# Reading a nanobody interface with a TonB-dependent receptor

The target is a TonB-dependent receptor from Niastella koreensis, possibly just one domain of it. Its site lies mostly on strands, mixing hydrophobic and polar side chains, and takes in a few loop residues.

Target sequence: MPAKWSFLTSLSKEFTPLFSGNMTLVYSPQVNLFIVYPSFKYNLLSNLDADLVWQSFFLELANRFQATTHQVFIRLKWNF

Starting nanobody: QVQLQESGGGLVQAGGSLRLSCAASGTDVSRYLTGWYRQAPGKEREFVATINSEGNTYYADSVKGRFTISRDNAKNTVYLQMNSLKPEDTAVYYCAVIKGYEDGPPGLDVYWGQGTQVTVSS

Here is the predicted structure of the unmutated complex.
């Protein structure tokens, strides 16, 4: 299978000590996809985090990008 | 482990039809973006068709109106109905399952089948 490469770029920012965000971009020419991953993390308690992750897939066509999939995930992580 | 097996390729005259199948194991194709790509000799692999988890379909301009992608969730199988075939459709056709973020770091995992040859004679 000719799988050559994917390009990943990520930027994070701490908005407050309890709230941070990330934007990750992935370009995978082998499958003609550009993916956008905004995510946010909020510390609800000292041992409880909430994450929101959004992923949007854009199909690379000859002269445009076509949105194909939008998904949002919410996750709670409780550390005892 | 994810395994994808394509079938249904062959030799057909221009104007004819073929139906490709991609049987999957080790993953549920209804949860992911899945699709078909093709590679002609001496050319780069190119996109053909994709179907998302909601059942919406998307096509390369060169095949729109002639090819139809579909999915049978009970059989965990994705199909490509190819009608009005042209010699330029000659290629090895590959099935792909594309997994985005689920757990762990942001990224993209792509699973490929072995490919099935489609040859369209004039």
């Amino acid at each position: 299978m000719p799988a050559k490469w994917s390009f990943l770029t990520s930027l994070s920012k701490e908005f407050t000590p309890l709230f941070s965000g990330n934007m990750t971009l992935v370009y995978s020419p082998q499958v003609n996809l550009f993916i956008v991953y905004p995510s946010f993390k909020y510390n609800l308690l000292s041992n409880l985090d909430a994450d929101l992750v959004w992923q949007s897939f854009f199909l690379e066509l000859a002269n445009r990008f076509q949105a194909t999939t939008h998904q949002v995930f919410i996750r709670l992580k409780w550390n005892f | 482990q994810v395994q994808l097996q394509e079938s249904g390729g062959g030799l057909v005259q221009a104007g004819g039809s073929l139906r490709l199948s991609c049987a999957a194991s080790g993953t549920d194709v209804s949860r992911y973006l899945t699709g078909w790509y093709r590679q002609a000799p001496g050319k780069e692999r190119e996109f053909v068709a994709t179907i998302n988890s909601e059942g919406n379909t998307y096509y390369a301009d060169s095949v729109k109106g002639r090819f139809t992608i579909s999915r049978d969730n009970a059989k965990n199988t994705v199909y490509l109905q190819m009608n009005s075939l042209k010699p330029e459709d000659t290629a090895v056709y590959y099935c792909a399952v594309i997994k985005g973020y689920e757990d762990g770091p942001p990224g993209l995992d792509v699973y490929w089948g072995q490919g099935t040859q489609v040859t369209v004679s004039s």

All structures and outcomes here are computed, and no affinity has been measured. Numbering runs sequentially along each chain rather than following an antibody scheme. Every swap is in the binder, and each trial modifies and is compared with the incumbent, the best design so far.

## CDR3 and CDR2 along the strands

Trial 1. If you try G107S+L108I, what outcome for binding do you anticipate?

Result: Essentially no predicted change, so the starting design stays. S107 keeps glycine's backbone hydrogen bond to target Y37. I108 still packs on target I35 but trades F57 for V26 and S28, plausibly an even exchange for a similarly sized hydrophobic residue.

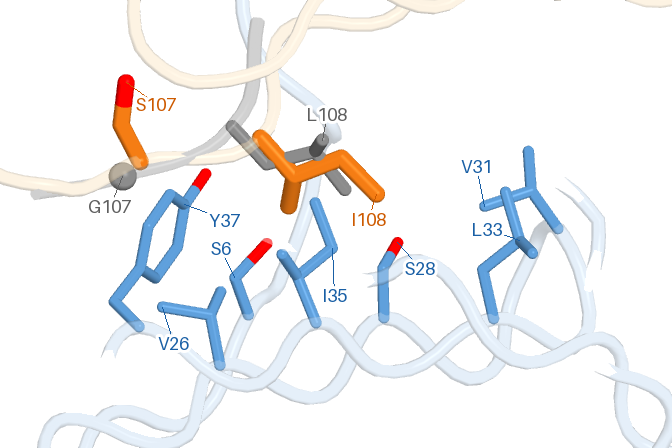
L108I and G107S near target V26, S28, I35 and Y37, with old side chains gray, new ones orange and target residues blue. Only one of the repeated predictions is pictured each time, with dashes for its possible hydrogen bonds; the text follows the consensus of the predictions, so the two can differ.

Trial 2. Does Y58A+G107I+V110S represent an improvement in binding?

Result: No, a predicted regression. In CDR2, alanine only grazes target L59 and Q66, where tyrosine packs on both and on T68. In CDR3, I107 loses the bond to target Y37, and S110 exchanges packing on target V31 for a backbone bond to K4. Any of these could contribute.

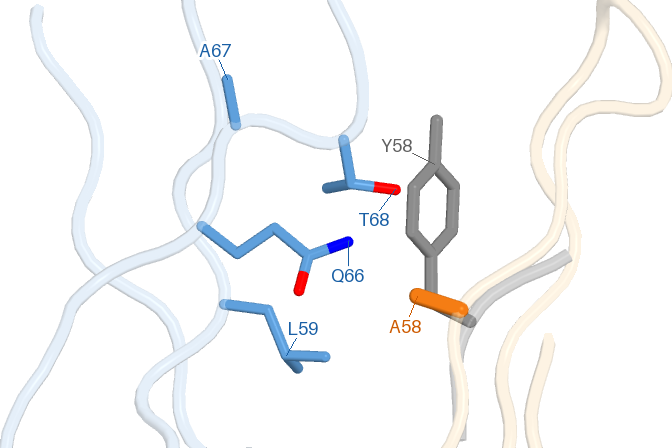
Y58A beside target L59, Q66 and T68.

## Position 52 and its surroundings

Trial 3. Does binding rise after L33G+N52W+I98V?

Result: Yes, it is predicted to rise, and this becomes the incumbent. N52 offers a hydrogen bond to the target's T68 backbone, whereas tryptophan's broad ring covers target L33, F57, T68 and T69. Binder E54, N56 and Y58 gain hydrogen bonds to the same stretch, A67 to T69. G33 gives up its contact with target L33, perhaps making room for the ring, while V98 keeps isoleucine's contacts with target V31 and L33. Credit belongs to the combination.

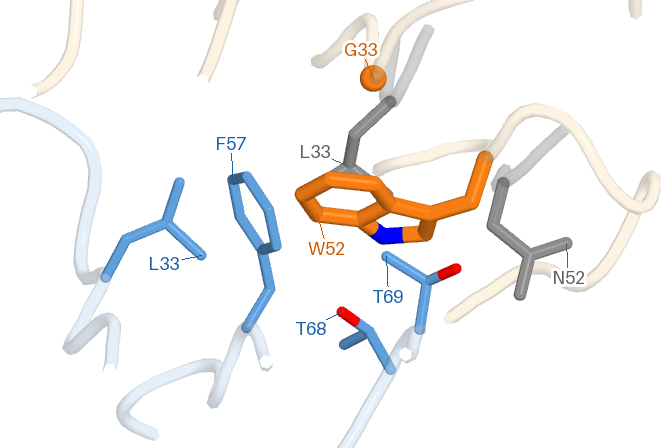
N52W and L33G near target L33, F57, T68 and T69.

Trial 4. Judge R31K+W52N+N56T: does binding drop?

Result: Yes, the predicted drop is large. Position 31 in CDR1 only brushes target Q71 either way. N52 regains its bond to the target's T68 backbone, but the ring's packing disappears, along with the hydrogen bonds from binder positions 54, 56 and 58. The damage probably centers on CDR2.

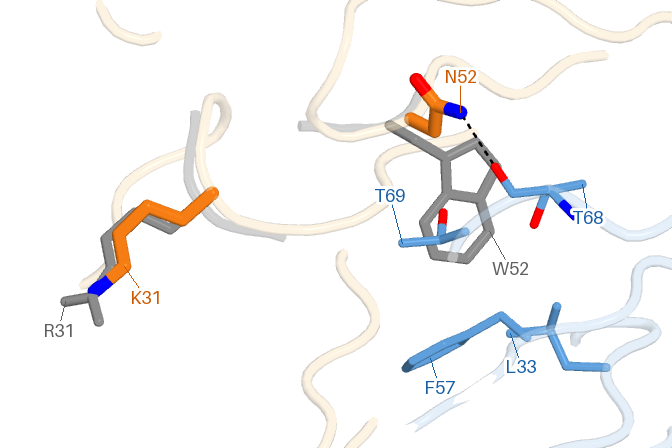
W52N and R31K with target L33, F57, T68 and T69.

## Position 58 and the CDR3 loop

Trial 5. Would ordering Y58Q+E102R+G107S give you a better binder?

Result: No, a worse one by prediction. Q58 retains target L59 and T68 but loses Q66 and the bond to A67's backbone. R102 reaches target F73 and R75, yet binder Y101 loses target V53 and R75, and S107 only skims target Y37.

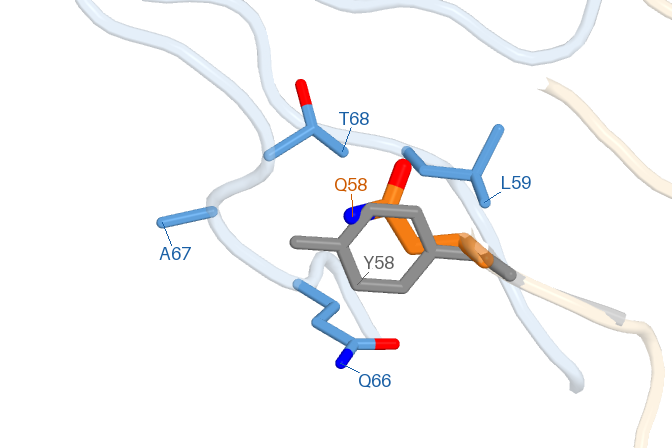
Y58Q beside target L59, Q66, A67 and T68.

Trial 6. What would you expect from Y58E+A96S+G107D?

Result: A predicted decline. E58 hydrogen-bonds to target Q66 and T68 but misses A67's backbone, and may cover this patch less well than a ring. D107 loses the bond to target Y37, and binder Y101 again loses target V53 and R75. Position 96 remains marginal.

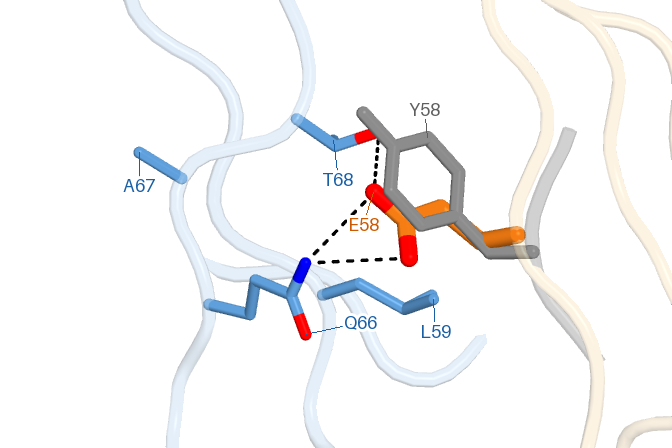
Y58E beside target L59, Q66, A67 and T68.

Trial 7. Is W52Y+Y101F an improvement?

Result: No, a large predicted regression. Tyrosine is smaller than the tryptophan spanning target L33 to T69, and phenylalanine lacks the hydroxyl that presumably bonds to target R75. The variant cannot be placed reliably, however, so no new contacts explain the result.

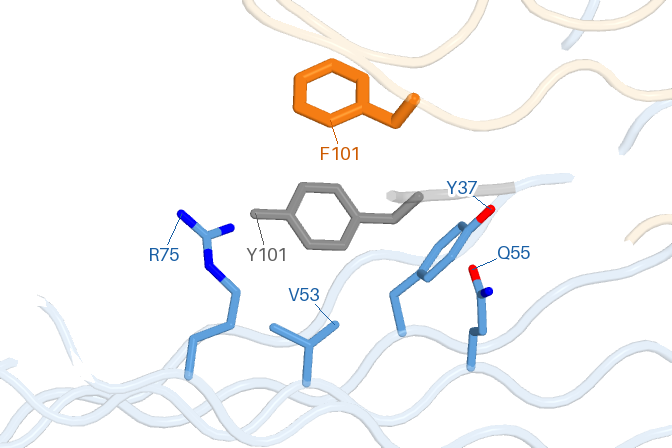
Y101F laid onto the incumbent's pose, near target Y37, V53, Q55 and R75.

Trial 8. Does binding rise after Y58V+G107D+L108M?

Result: No, it is predicted to fall steeply. V58 loses target Q66 and A67, and D107 again has no steady contact. M108 keeps target I35 and adds L33, so the other swaps are likelier causes, though none is isolated.

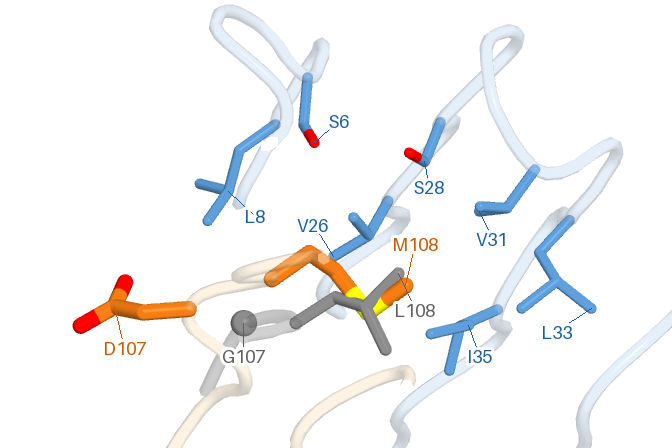
L108M and G107D near target V26, S28, L33 and I35.

Trial 9. Consider G100Q+P106A: does binding drop?

Result: Yes, predicted binding drops. Where glycine barely meets the target, Q100 packs on F57 and bonds to Q71. However, A106 loses proline's packing on target T24, and binder Y58 and Y101 each lose a hydrogen bond. Replacing glycine and proline may reshape the loop.

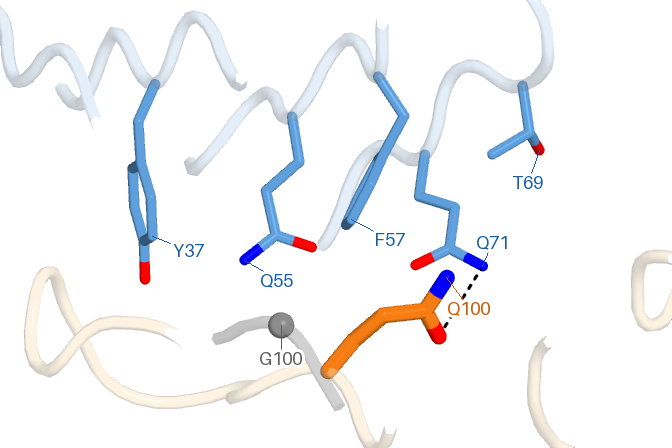
G100Q near target Q55, F57 and Q71.

Trial 10. Would ordering R31Y+S53H+Y58Q get you a better binder?

Result: No, the prediction is much worse. Y31 gains a backbone bond to target Q71, while H53, like serine, makes only glancing contact. Q58 bonds to target Q66 but loses A67, and binder Y101 loses target R75. These contacts do not fully explain the size of the fall.

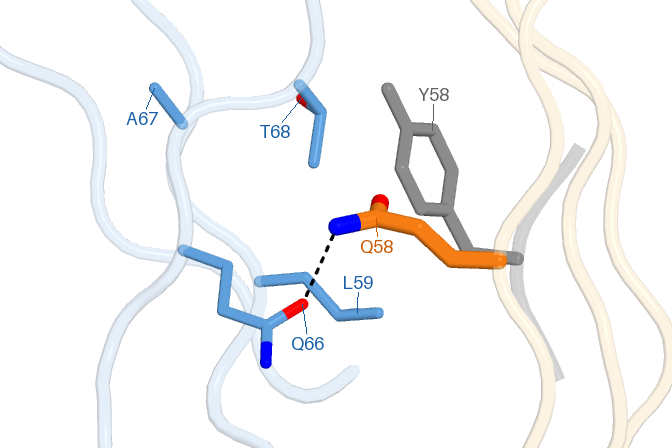
Y58Q with target L59, Q66, A67 and T68.

## The CDR2 turn and the hydrophobic patch

Trial 11. What do you anticipate from R31Q+E54T+L108S?

Result: A predicted decline. Q31 remains peripheral, and the shorter T54 loses the bond to target T69. Small, polar S108 gives up target I35, a natural partner for leucine. CDR3 finds other contacts, but binder Y101 loses its bonds to target Q55 and R75.

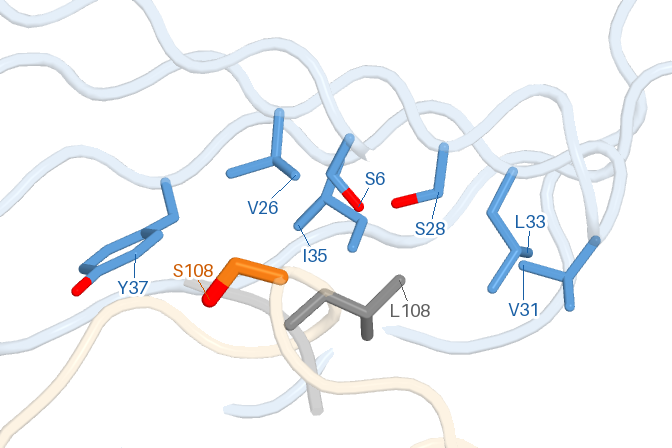
L108S near target S6, V26 and I35.

Trial 12. Does W52N+V98I improve binding?

Result: No, a predicted regression. Position 98 contacts target V31 and L33 either way. N52 bonds to the target's T68 backbone, but the ring's packing and the neighboring CDR2 bonds vanish, as in trial 4. This points toward tryptophan mattering, and shows that L33G alone does not reproduce trial 3's gain.

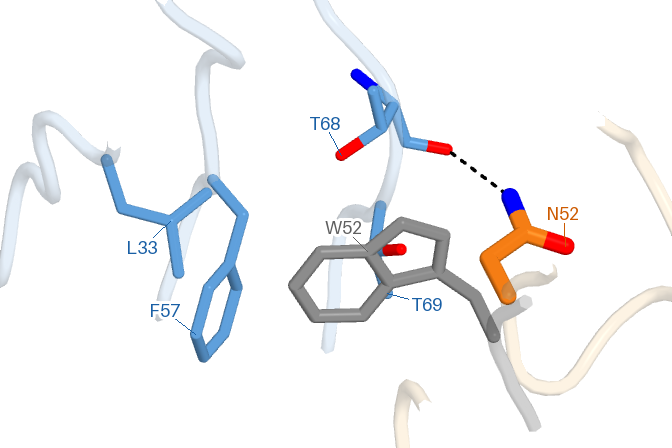
W52N against target L33, F57, T68 and T69.

Trial 13. Does binding rise with G33M+E54Y+V98I?

Result: No, it is predicted to fall. M33 only grazes target L33, Y54 loses the bond to target T69, and I98 adds no partners. Binder Y58, Y101 and W112 also lose hydrogen bonds, so the extra bulk may disturb the fit.

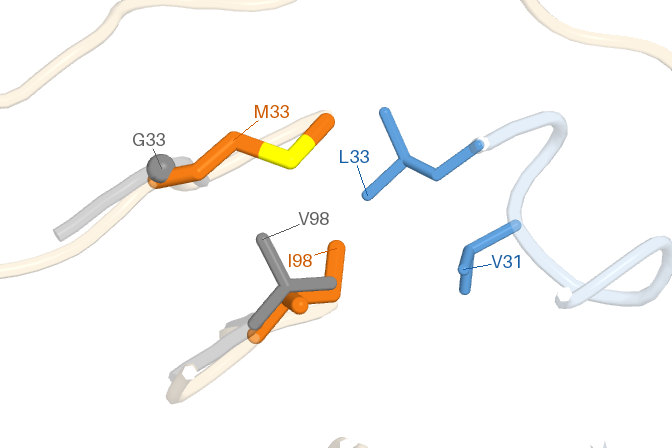
V98I and G33M near target V31 and L33.

## Loop contacts from target T69 to R75

Trial 14. Judge S53E+Y101A: does binding drop?

Result: No, predicted binding climbs, making this the incumbent. Where serine only brushes target Q71, the longer E53 bonds to both T69 and Q71, although binder E54 loses its T69 bond. A101 gives up target V53 but keeps Y37, adds F73, and bonds through its backbone to Q55 and R75. Binder E102 now engages target Q55 and F73, and G104's backbone bonds to target R75. Removing the ring may let CDR3 settle closer, but neither swap is tested alone.

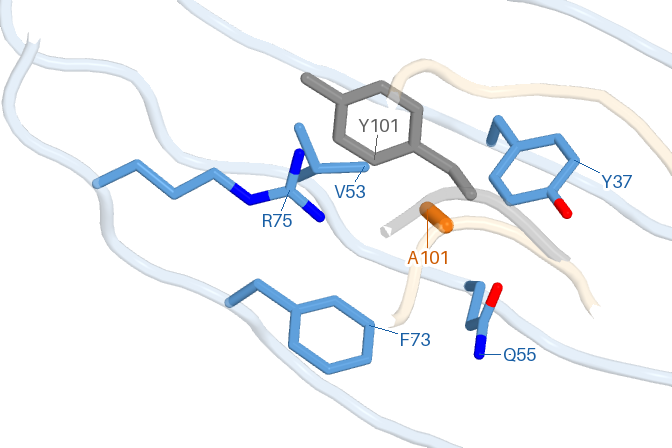
Y101A among target Y37, V53, Q55, F73 and R75.

Trial 15. Would ordering G104K+V110L give you a better binder?

Result: No, a far worse one is predicted. L110 keeps target V31 and adds Q30, but K104 loses the backbone bond to target R75, as does binder A101. Lysine may disfavor the turn that glycine allows, or be repelled by the arginine.

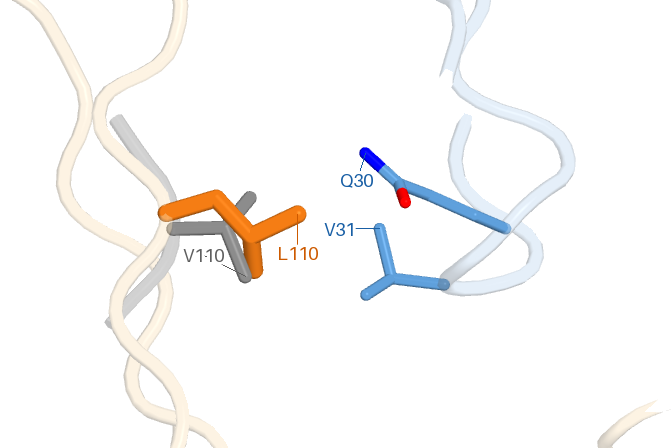
V110L beside target Q30 and V31.

Trial 16. What outcome do you anticipate for E53K+Y58T+E102R?

Result: A large predicted decline. K53 packs on target Q71 but loses both hydrogen bonds, and T58 retains only target L59. R102 keeps target F73 and gains a backbone bond to R75, but loses Q55. Both loops give up bonds, so blame cannot be narrowed further.

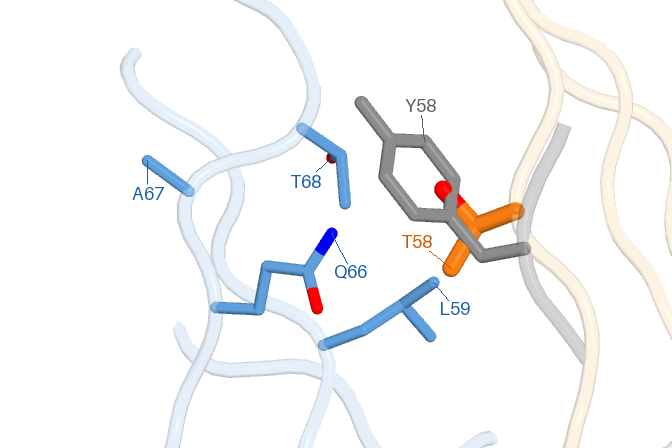
Y58T beside target L59, Q66, A67 and T68.

Trial 17. Does G100D+G104S represent an improvement?

Result: No, a large predicted regression, with no dependable pose to explain it. In the incumbent, G100 lies near target Y37, Q55 and F57, and G104 bonds to target R75. Side chains here may crowd the surface or restrict the loop.

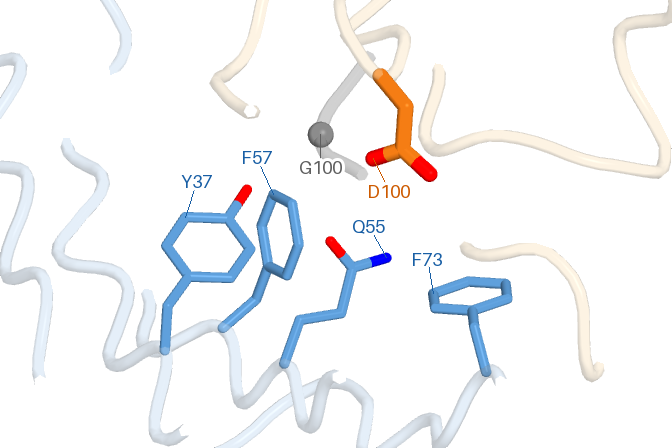
G100D laid onto the incumbent's pose, near target Y37, Q55, F57 and F73.

## The assembled interface

The best design is trial 14's, carrying L33G+N52W+S53E+I98V+Y101A. It has a confidently modelled interface and is predicted to bind far better than the start.

Final sequence: QVQLQESGGGLVQAGGSLRLSCAASGTDVSRYGTGWYRQAPGKEREFVATIWEEGNTYYADSVKGRFTISRDNAKNTVYLQMNSLKPEDTAVYYCAVVKGAEDGPPGLDVYWGQGTQVTVSS

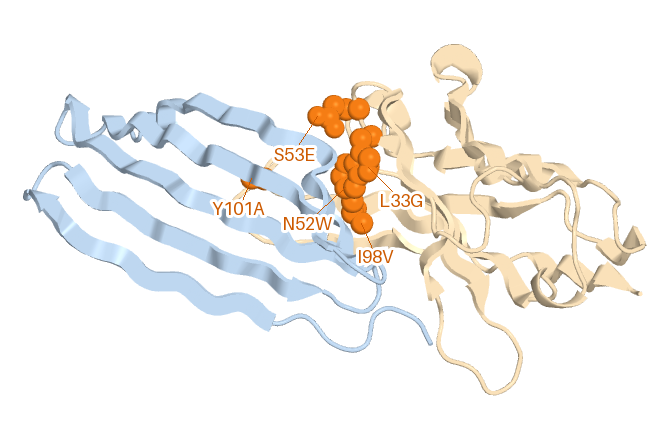
The final complex, with the target pale blue, the binder pale orange and side chains that differ from the start as orange spheres.

## What this target wants

Because swaps come in groups, these preferences are inferences. In CDR2, the predictions favor tryptophan at 52 over target L33 and F57, and tyrosine at 58 along target L59 and Q66 to T68. Hydrogen-bonding E53 and N56 complete the hold on target T68, T69 and Q71.

In CDR3, they favor a compact, backbone-bonding loop: A101, E102 and G104 against target Q55, F73 and R75, with G100 and P106 retained. Position 107, facing target Y37, suits glycine, though serine is tolerated in one pairing. Hydrophobic side chains belong at 98, 108 and 110, meeting target V31, L33, I35 and F57. The binder's untested framework residues Y37, F47 and W112 add packing on target V31, N32, L59 and L61.

The predictions disfavor variants that shrink 52 or 58, put isoleucine or aspartate at 107, replace the glycines at 100 or 104, or reverse the charges at 53 and 102. A new contact seldom appears to compensate when neighboring residues lose theirs.